The target was a bacterial nucleoside triphosphate pyrophosphatase, or possibly one domain of it.

Target sequence: MIIGADTIVAIDGKCLGKPKDKEEAASMLQLLSGKTHQVLTGVTIQSENRKETFYEQTEVTFWTLAQNEIDRYIETGEPLDKAGSYGIQGKGALFVQRIDGDYFSVVGLPIAKTVRVLETFGITPF

The site lay mostly on β-strands and adjoining loops. The binder, a nanobody (VHH) of 125 residues, reached it through CDR2 and CDR3.

Starting design: DVQLVESGGGSVQAGGSLRLSCAASGKTDDISIAGWFRQAPGKEREGVAAGFRYFDVTYYADSVKGRFTVSLDNAENTVYLQMNSLKPEDTALYYCAAGDPENWDLLSPEAYDYWGQGTQVTVSS

Computed backbone of the complex, before any changes:
Amino acid sequence: MIIGADTIVAIDGKCLGKPKDKEEAASMLQLLSGKTHQVLTGVTIQSENRKETFYEQTEVTFWTLAQNEIDRYIETGEPLDKAGSYGIQGKGALFVQRIDGDYFSVVGLPIAKTVRVLETFGITPF
Amino acid sequence: DVQLVESGGGSVQAGGSLRLSCAASGKTDDISIAGWFRQAPGKEREGVAAGFRYFDVTYYADSVKGRFTVSLDNAENTVYLQMNSLKPEDTALYYCAAGDPENWDLLSPEAYDYWGQGTQVTVSS
């Protein structure tokens, strides 16, 4: 049994993956500042003879970010391995004004929906 | 690789409608976006509409918002462009495009790896 997930950030016609460097991370955070973006997570569950793929779409709204906030966050190193240059479980949580959708999808795995699909494979959490 | 074949182009009077189709074949597993571009005589190719393959997120050029709708049918590996309220300035060669970019503007040609040969749309007044 294999579970895979992938997350992308979409805003204003742009697809944001992981930043290449600190300058790109700053540009991404400036683009997200004060706006609502989409967090798009796809999940695939695969057994020996069955494959199931499903998707979760969540809206995230940022506070307007001051440049010095962005700079301090980038210096933590946290943005560099995150789509959209932020992590909602870490210090990037402080940028988030609201979420419409699944918080855990923004983390990287919509765990409740994943468990419901796993139940169709005969796997239950409790 | 991926092959894209457009169809549905033609001539129509202003105010009319057309539906373009783009059939994708080949190794499509890694394709995450698809879109439509157009090029009128004497102009640069421009992005018209684009969307994500598995998400309800689409983008449009300002010139076509409210008139055009892009949609993706994953079961048929097909991308559609519904064009309503057509104007003479919509006359162009329309191209289907597909790709899997990480950091790109979805209405920018550079976001796309695969292109169709184009289908002509002509809108007469």

Residues are numbered sequentially along each chain, not by an antibody scheme. Every structure and every shift in binding described here was computed, not measured.

## Trial 1: D56→N

The predicted affinity of the D56→N variant stayed about level with the starting design, so D56 was kept. Both versions of this CDR2 residue hydrogen-bonded to target Q57 through the backbone, which may explain why the side chain's charge mattered little.

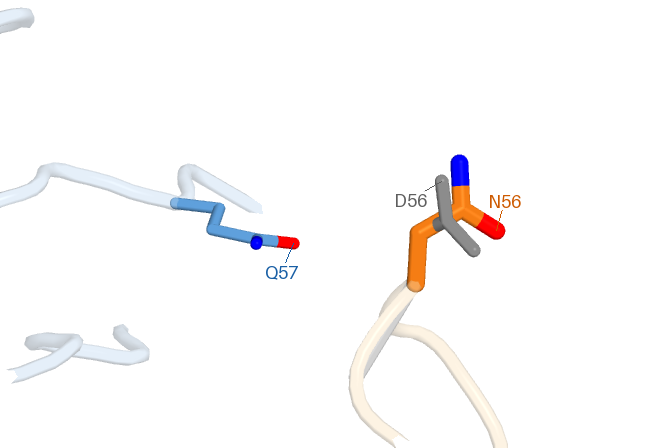
D56→N beside target Q57, with the old side chain gray, the new one orange and the target blue. Throughout, dashed lines are the polar contacts of just the one model drawn; the text follows the consensus of the predictions, so the two can differ.

## Trial 2: F55→I

Our model suggested that F55→I greatly hindered recognition of the target. In CDR2, F55 had rested against target strand residues L40, Y55 and Q57, and the variant could not be placed reliably. A smaller, branched side chain probably could not cover the same surface as the flat ring.

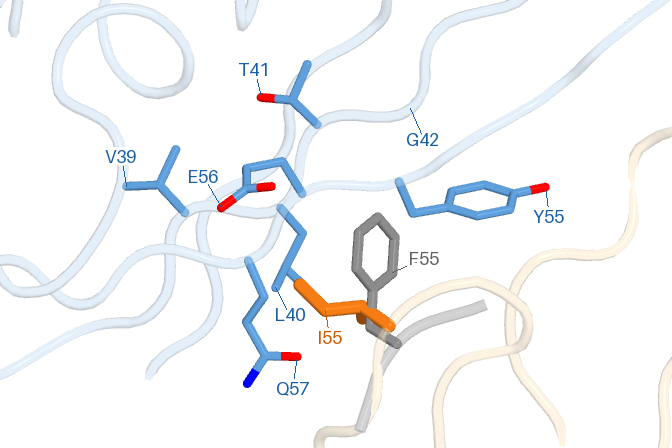
F55→I laid onto the earlier pose, near target L40, Y55 and Q57.

## Trial 3: Y54→S

In our computational screen, Y54→S was predicted to weaken binding sharply. This CDR2 tyrosine had lain against target Y55. Serine keeps a hydroxyl but has no ring, a likely reason that no dependable complex emerged.

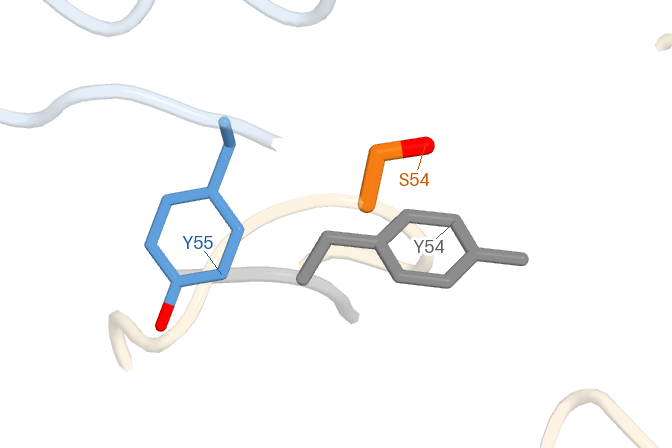
Y54→S beside target Y55.

## Trial 4: Y54→E

According to the structural model, Y54→E decreased binding, and the binder's placement became uncertain. Glutamate reaches farther than serine, but its flexible, charged chain was apparently also a poor substitute for a ring against target Y55.

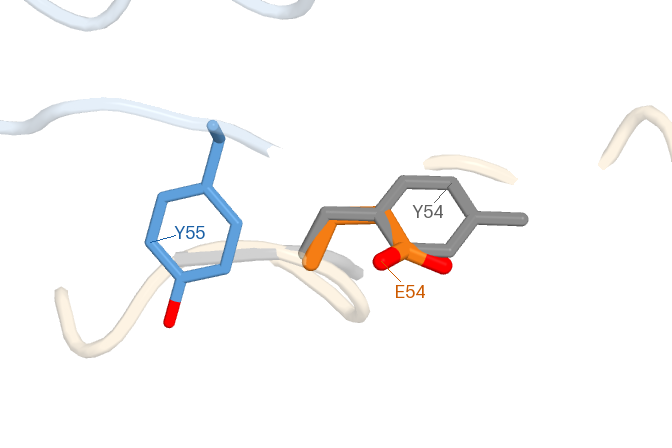
Y54→E next to target Y55.

## Trial 5: N103→M

When it came to N103→M, predicted binding got worse. N103, in CDR3, had hydrogen-bonded to the backbone of target G17 and K18. The variant's own contacts were unclear, but methionine lacks the amide for such bonds, which plausibly explained the loss.

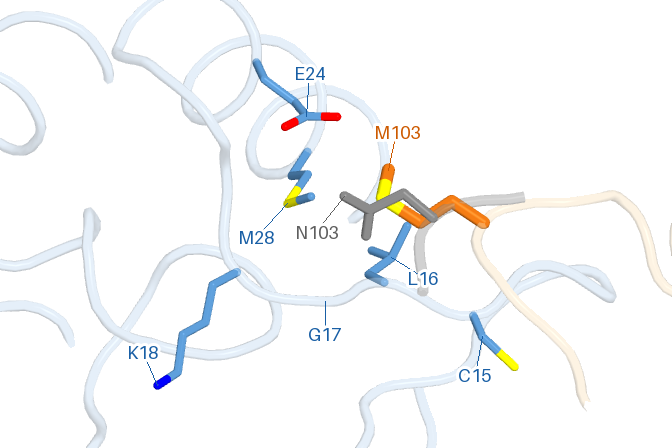
N103→M near target C15, L16, G17 and K18.

## Trial 6: L106→I

The L106→I variant's modelled affinity sank below the best design so far. L106, in CDR3, had shared a backbone hydrogen bond with target G13 and touched G13, K14 and C15. Isoleucine branches closer to the backbone and may have disturbed that fit, though there was no reliable pose to confirm it.

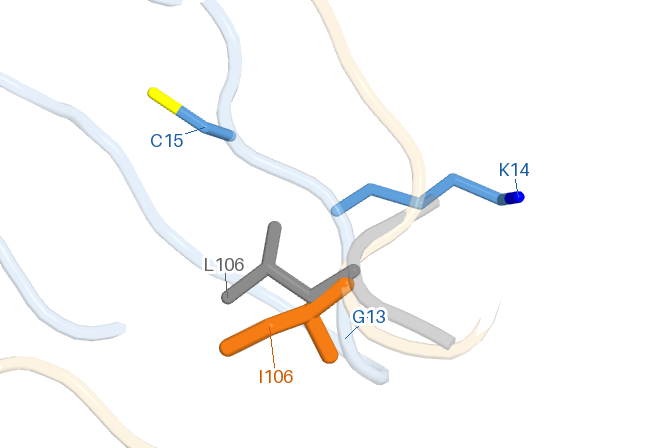
L106→I beside target G13, K14 and C15.

## Trial 7: Y59→D

Our model suggested that Y59→D severely impaired recognition, leaving no convincing bound arrangement. Y59, in CDR2, had covered target loop residues D12 and G13. Aspartate removed that broad surface and may also have been repelled by D12.

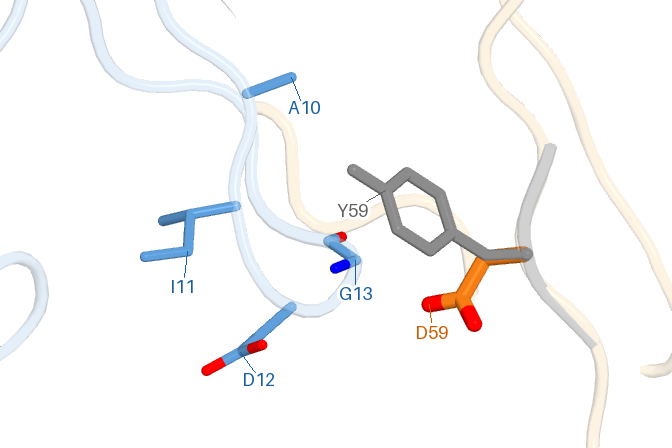
Y59→D laid onto the earlier pose, near target D12 and G13.

## Trial 8: F52→W

In the screen, F52→W was predicted to weaken binding. F52, in CDR2, had sat on a hydrophobic patch formed by target I8, A10, C15 and L40. The variant's position was uncertain. Since tryptophan is also aromatic, its extra bulk was the likelier problem.

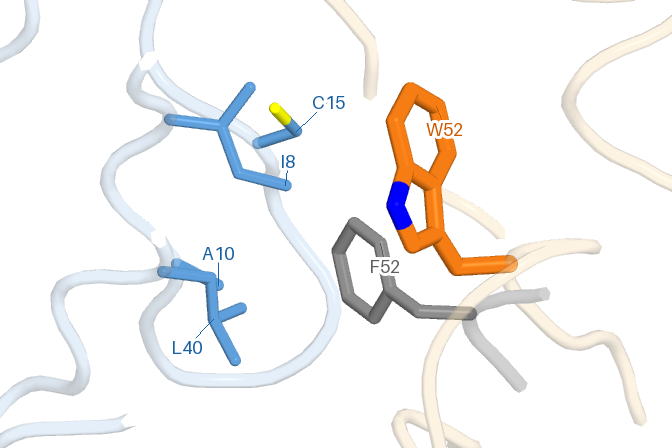
F52→W among target I8, A10, C15 and L40.

## Trial 9: Y59→L

According to the structural model, Y59→L greatly decreased binding, and no trustworthy pose was found. Leucine is uncharged, so repulsion alone could not explain the results at this position. Target D12 and G13 seemed to favor the shape and reach of tyrosine.

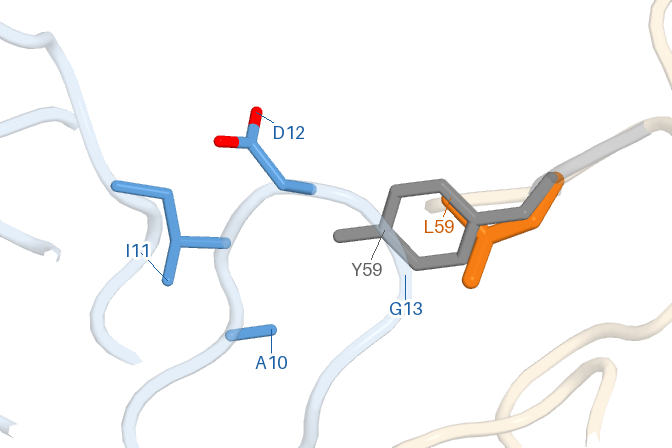
Y59→L laid onto the earlier pose, near target D12 and G13.

## Trial 10: V57→R

With V57→R, predicted binding got far worse. V57, in CDR2, had touched target Q38, whereas the arginine variant found no clear placement. A long, charged side chain may have been hard to accommodate against these strands.

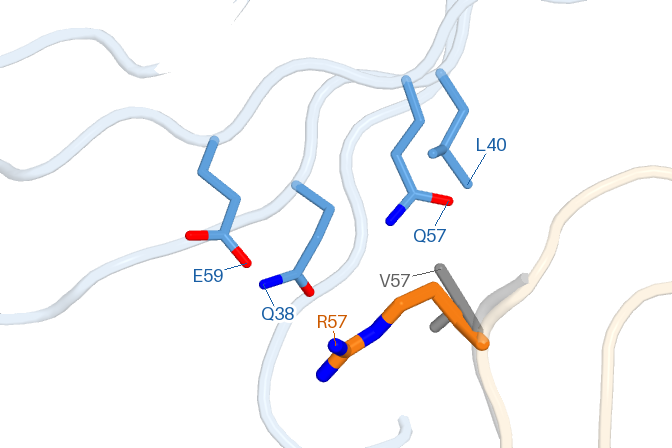
V57→R near target Q38, L40 and Q57.

## Trial 11: V57→Y

The V57→Y variant's predicted affinity rose above the best design so far, and the change was carried forward. Tyrosine kept the contact with target Q38, reached A10 and hydrogen-bonded to the backbone of G13. A rigid ring with a polar tip seemed well suited to bridging strands and loop.

Elsewhere, binder D105 gained packing against target K14. Binder F52 lost contact with target A10, N103 its bond to target K18, and L106 its packing against target K14.

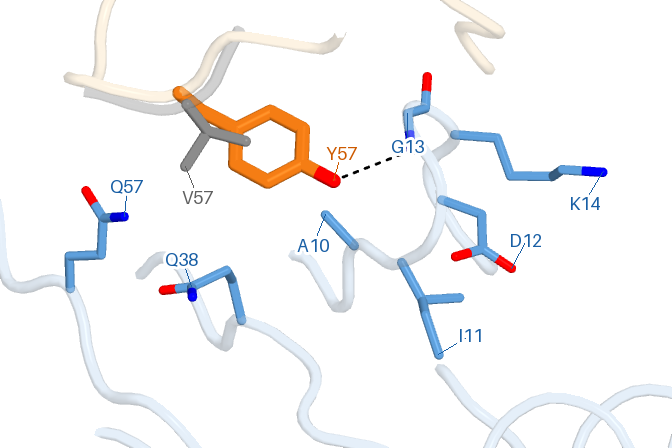
V57→Y among target A10, G13 and Q38.

## Trial 12: L106→F

Our model suggested that L106→F strongly hindered recognition compared with the Y57 design. Leucine had lain against target G13, with their backbones hydrogen-bonded. The variant could not be positioned with confidence, perhaps because a rigid ring did not fit so close to the loop.

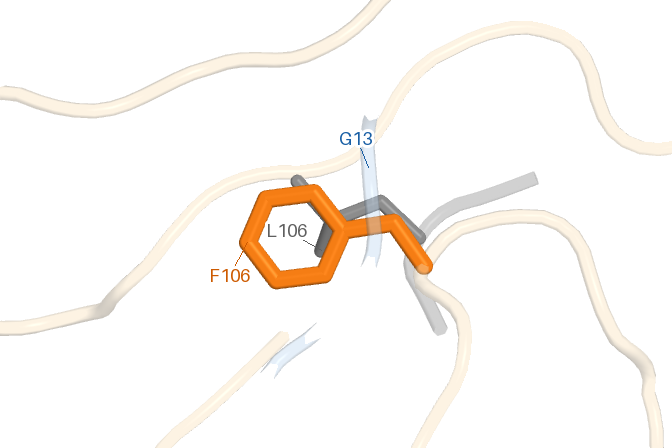
L106→F beside target G13.

## Trial 13: D105→W

In our screen, D105→W was predicted to weaken binding. In CDR3, aspartate had touched target K14, while tryptophan touched both G13 and K14. Binder F55, Y57 and L106 also gained contacts with target Q57, D12 and C15, respectively.

These additions did not explain the decline. One possibility was the loss of negative charge beside target K14, which had formed a salt bridge with D105 in the starting design.

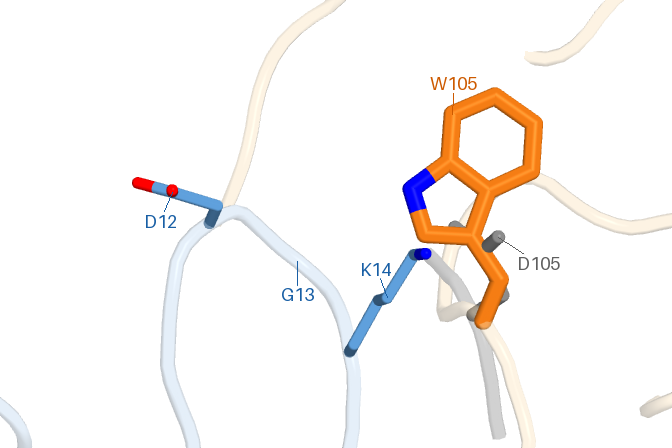
D105→W near target D12, G13 and K14.

## Trial 14: Y57→N

According to the structural model, Y57→N decreased binding steeply and left the pose unresolved. Asparagine can form hydrogen bonds, but it was probably too short to span target A10, Q38 and G13 as tyrosine had, and it offered less nonpolar surface than even the original valine.

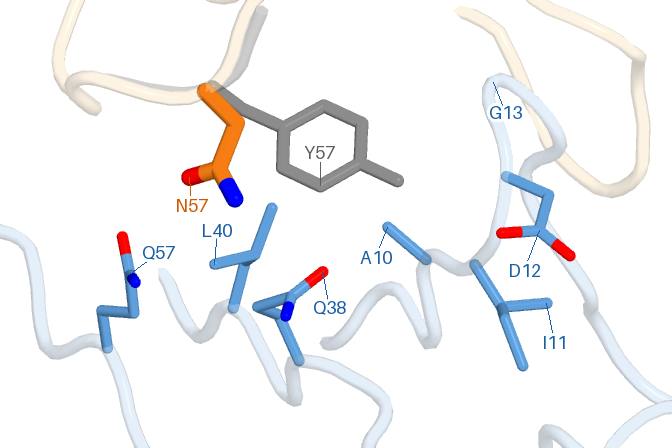
Y57→N among target A10, G13 and Q38.

## Trial 15: Y54→H

As for Y54→H, predicted binding got better, and H54 joined Y57 in the best design so far. Histidine lay against target Y55 as tyrosine had. Together with the serine and glutamate results, this suggested that a ring mattered here and that a smaller one sufficed.

The gain may have come partly from the neighbors. Binder F52 regained target A10, F55 picked up contact with target Q57, and Y57 bonded to the backbone of target D12, although D105 lost its packing against target K14.

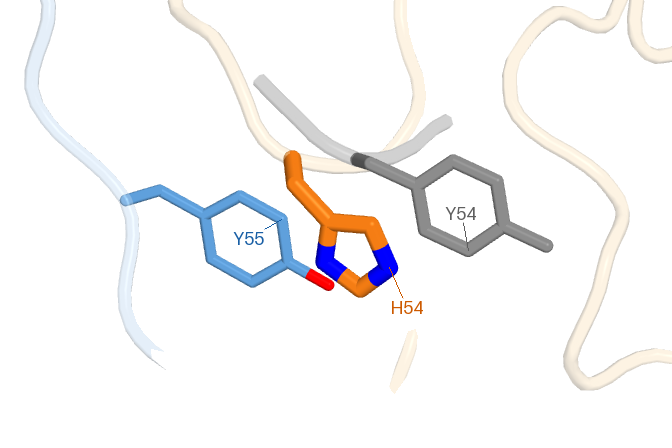
Y54→H beside target Y55.

## Trial 16: L106→G

The L106→G variant's computed affinity fell far below the best design so far, with no credible pose. Glycine could in principle keep the backbone bond to target G13, but it has no side chain to rest on G13 and C15. Since isoleucine and phenylalanine had also fared worse, leucine's particular shape appeared to matter.

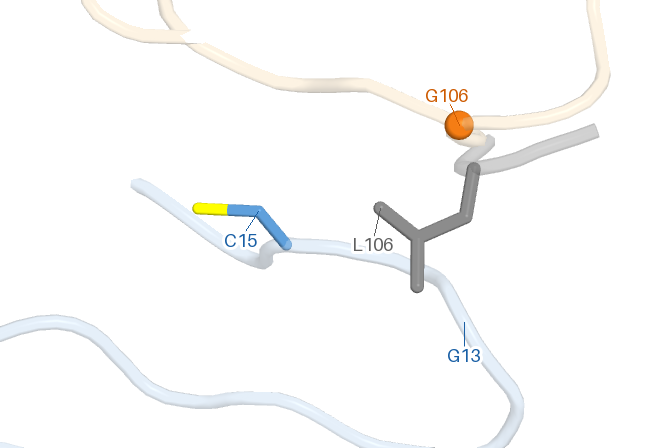
L106→G near target G13 and C15.

## Trial 17: Y59→E

Our model suggested that Y59→E greatly hindered recognition. The binder shifted: where tyrosine had covered target D12 and G13, glutamate touched target K14 and bonded to the backbone of C15.

Binder F52 exchanged target A10 and L40 for I8, H54 moved from target Y55 to T53, and binder R53 came near the like charge of target K51. As aspartate and leucine had also hinted, Y59 probably helped hold the whole interface in register.

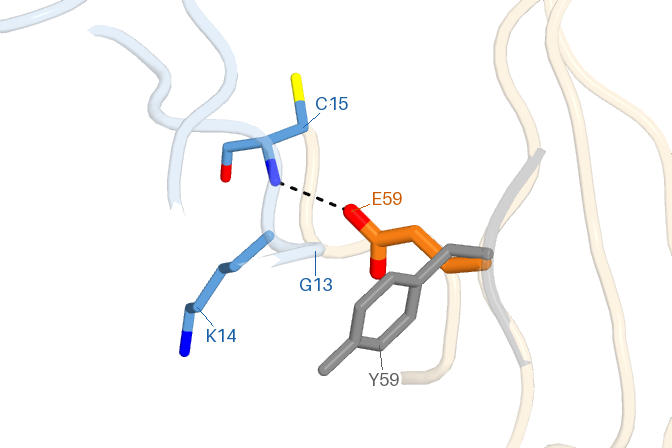
Y59→E with the old binder laid onto the new pose, near target G13, K14 and C15.

## Trial 18: W104→V

In our computational screen, W104→V was predicted to strengthen binding, and it was kept. Both residues at this CDR3 position made a backbone-to-backbone hydrogen bond with target C15, while binder L106 lost its contact with C15. The contacts did not explain the gain, though valine's preference for an extended backbone may have helped the pairing.

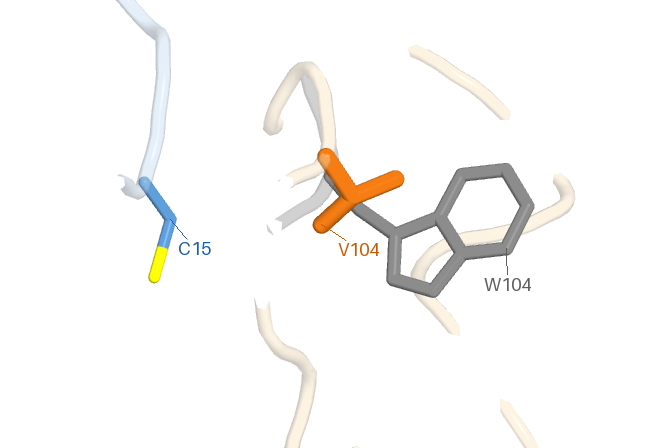
W104→V beside target C15.

## The final design

The best design overall combined Y54→H, V57→Y and W104→V. It was predicted to bind far better than the start, and its interface was modelled with confidence.

Final sequence: DVQLVESGGGSVQAGGSLRLSCAASGKTDDISIAGWFRQAPGKEREGVAAGFRHFDYTYYADSVKGRFTVSLDNAENTVYLQMNSLKPEDTALYYCAAGDPENVDLLSPEAYDYWGQGTQVTVSS

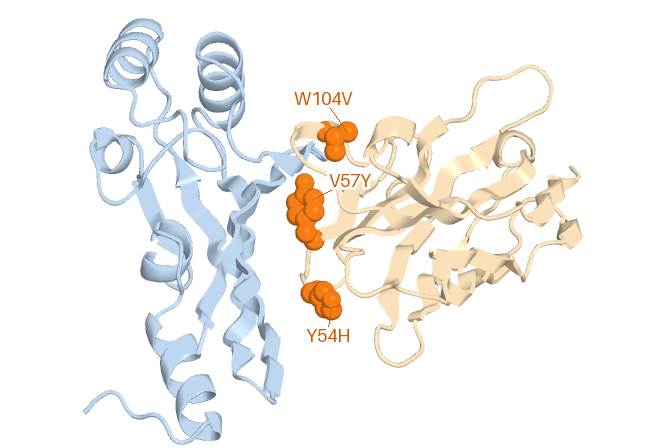
The whole final complex, with the target pale blue, the binder pale orange and the side chains that differ from the start as orange spheres.

## What this target wants from a binder

In CDR2, the predictions favored rings of the proper size. Binder F52 covered target A10, C15 and L40, and F55 covered target L40, T41, Y55 and Q57. Histidine did best among the residues tried at 54, both touching and hydrogen-bonding to target Y55 in the final model. Tyrosine was favored at 57, linking target A10 and Q38 to the backbone of D12 and G13, and at 59, lying over that same loop. Position 56 bonded through its backbone and accepted either aspartate or asparagine.

In CDR3, the predictions favored backbone pairing with target G13 and C15. The preferred side chains were asparagine at 103 for the backbone of target G17 and K18, valine over tryptophan at 104, aspartate at 105 for a salt bridge with target K14, and leucine at 106.

The predictions argued against removing the rings at binder positions 54, 55, 57 and 59, enlarging F52, making N103 or D105 hydrophobic, and reshaping L106. Extra contacts alone were no guarantee of better predicted binding.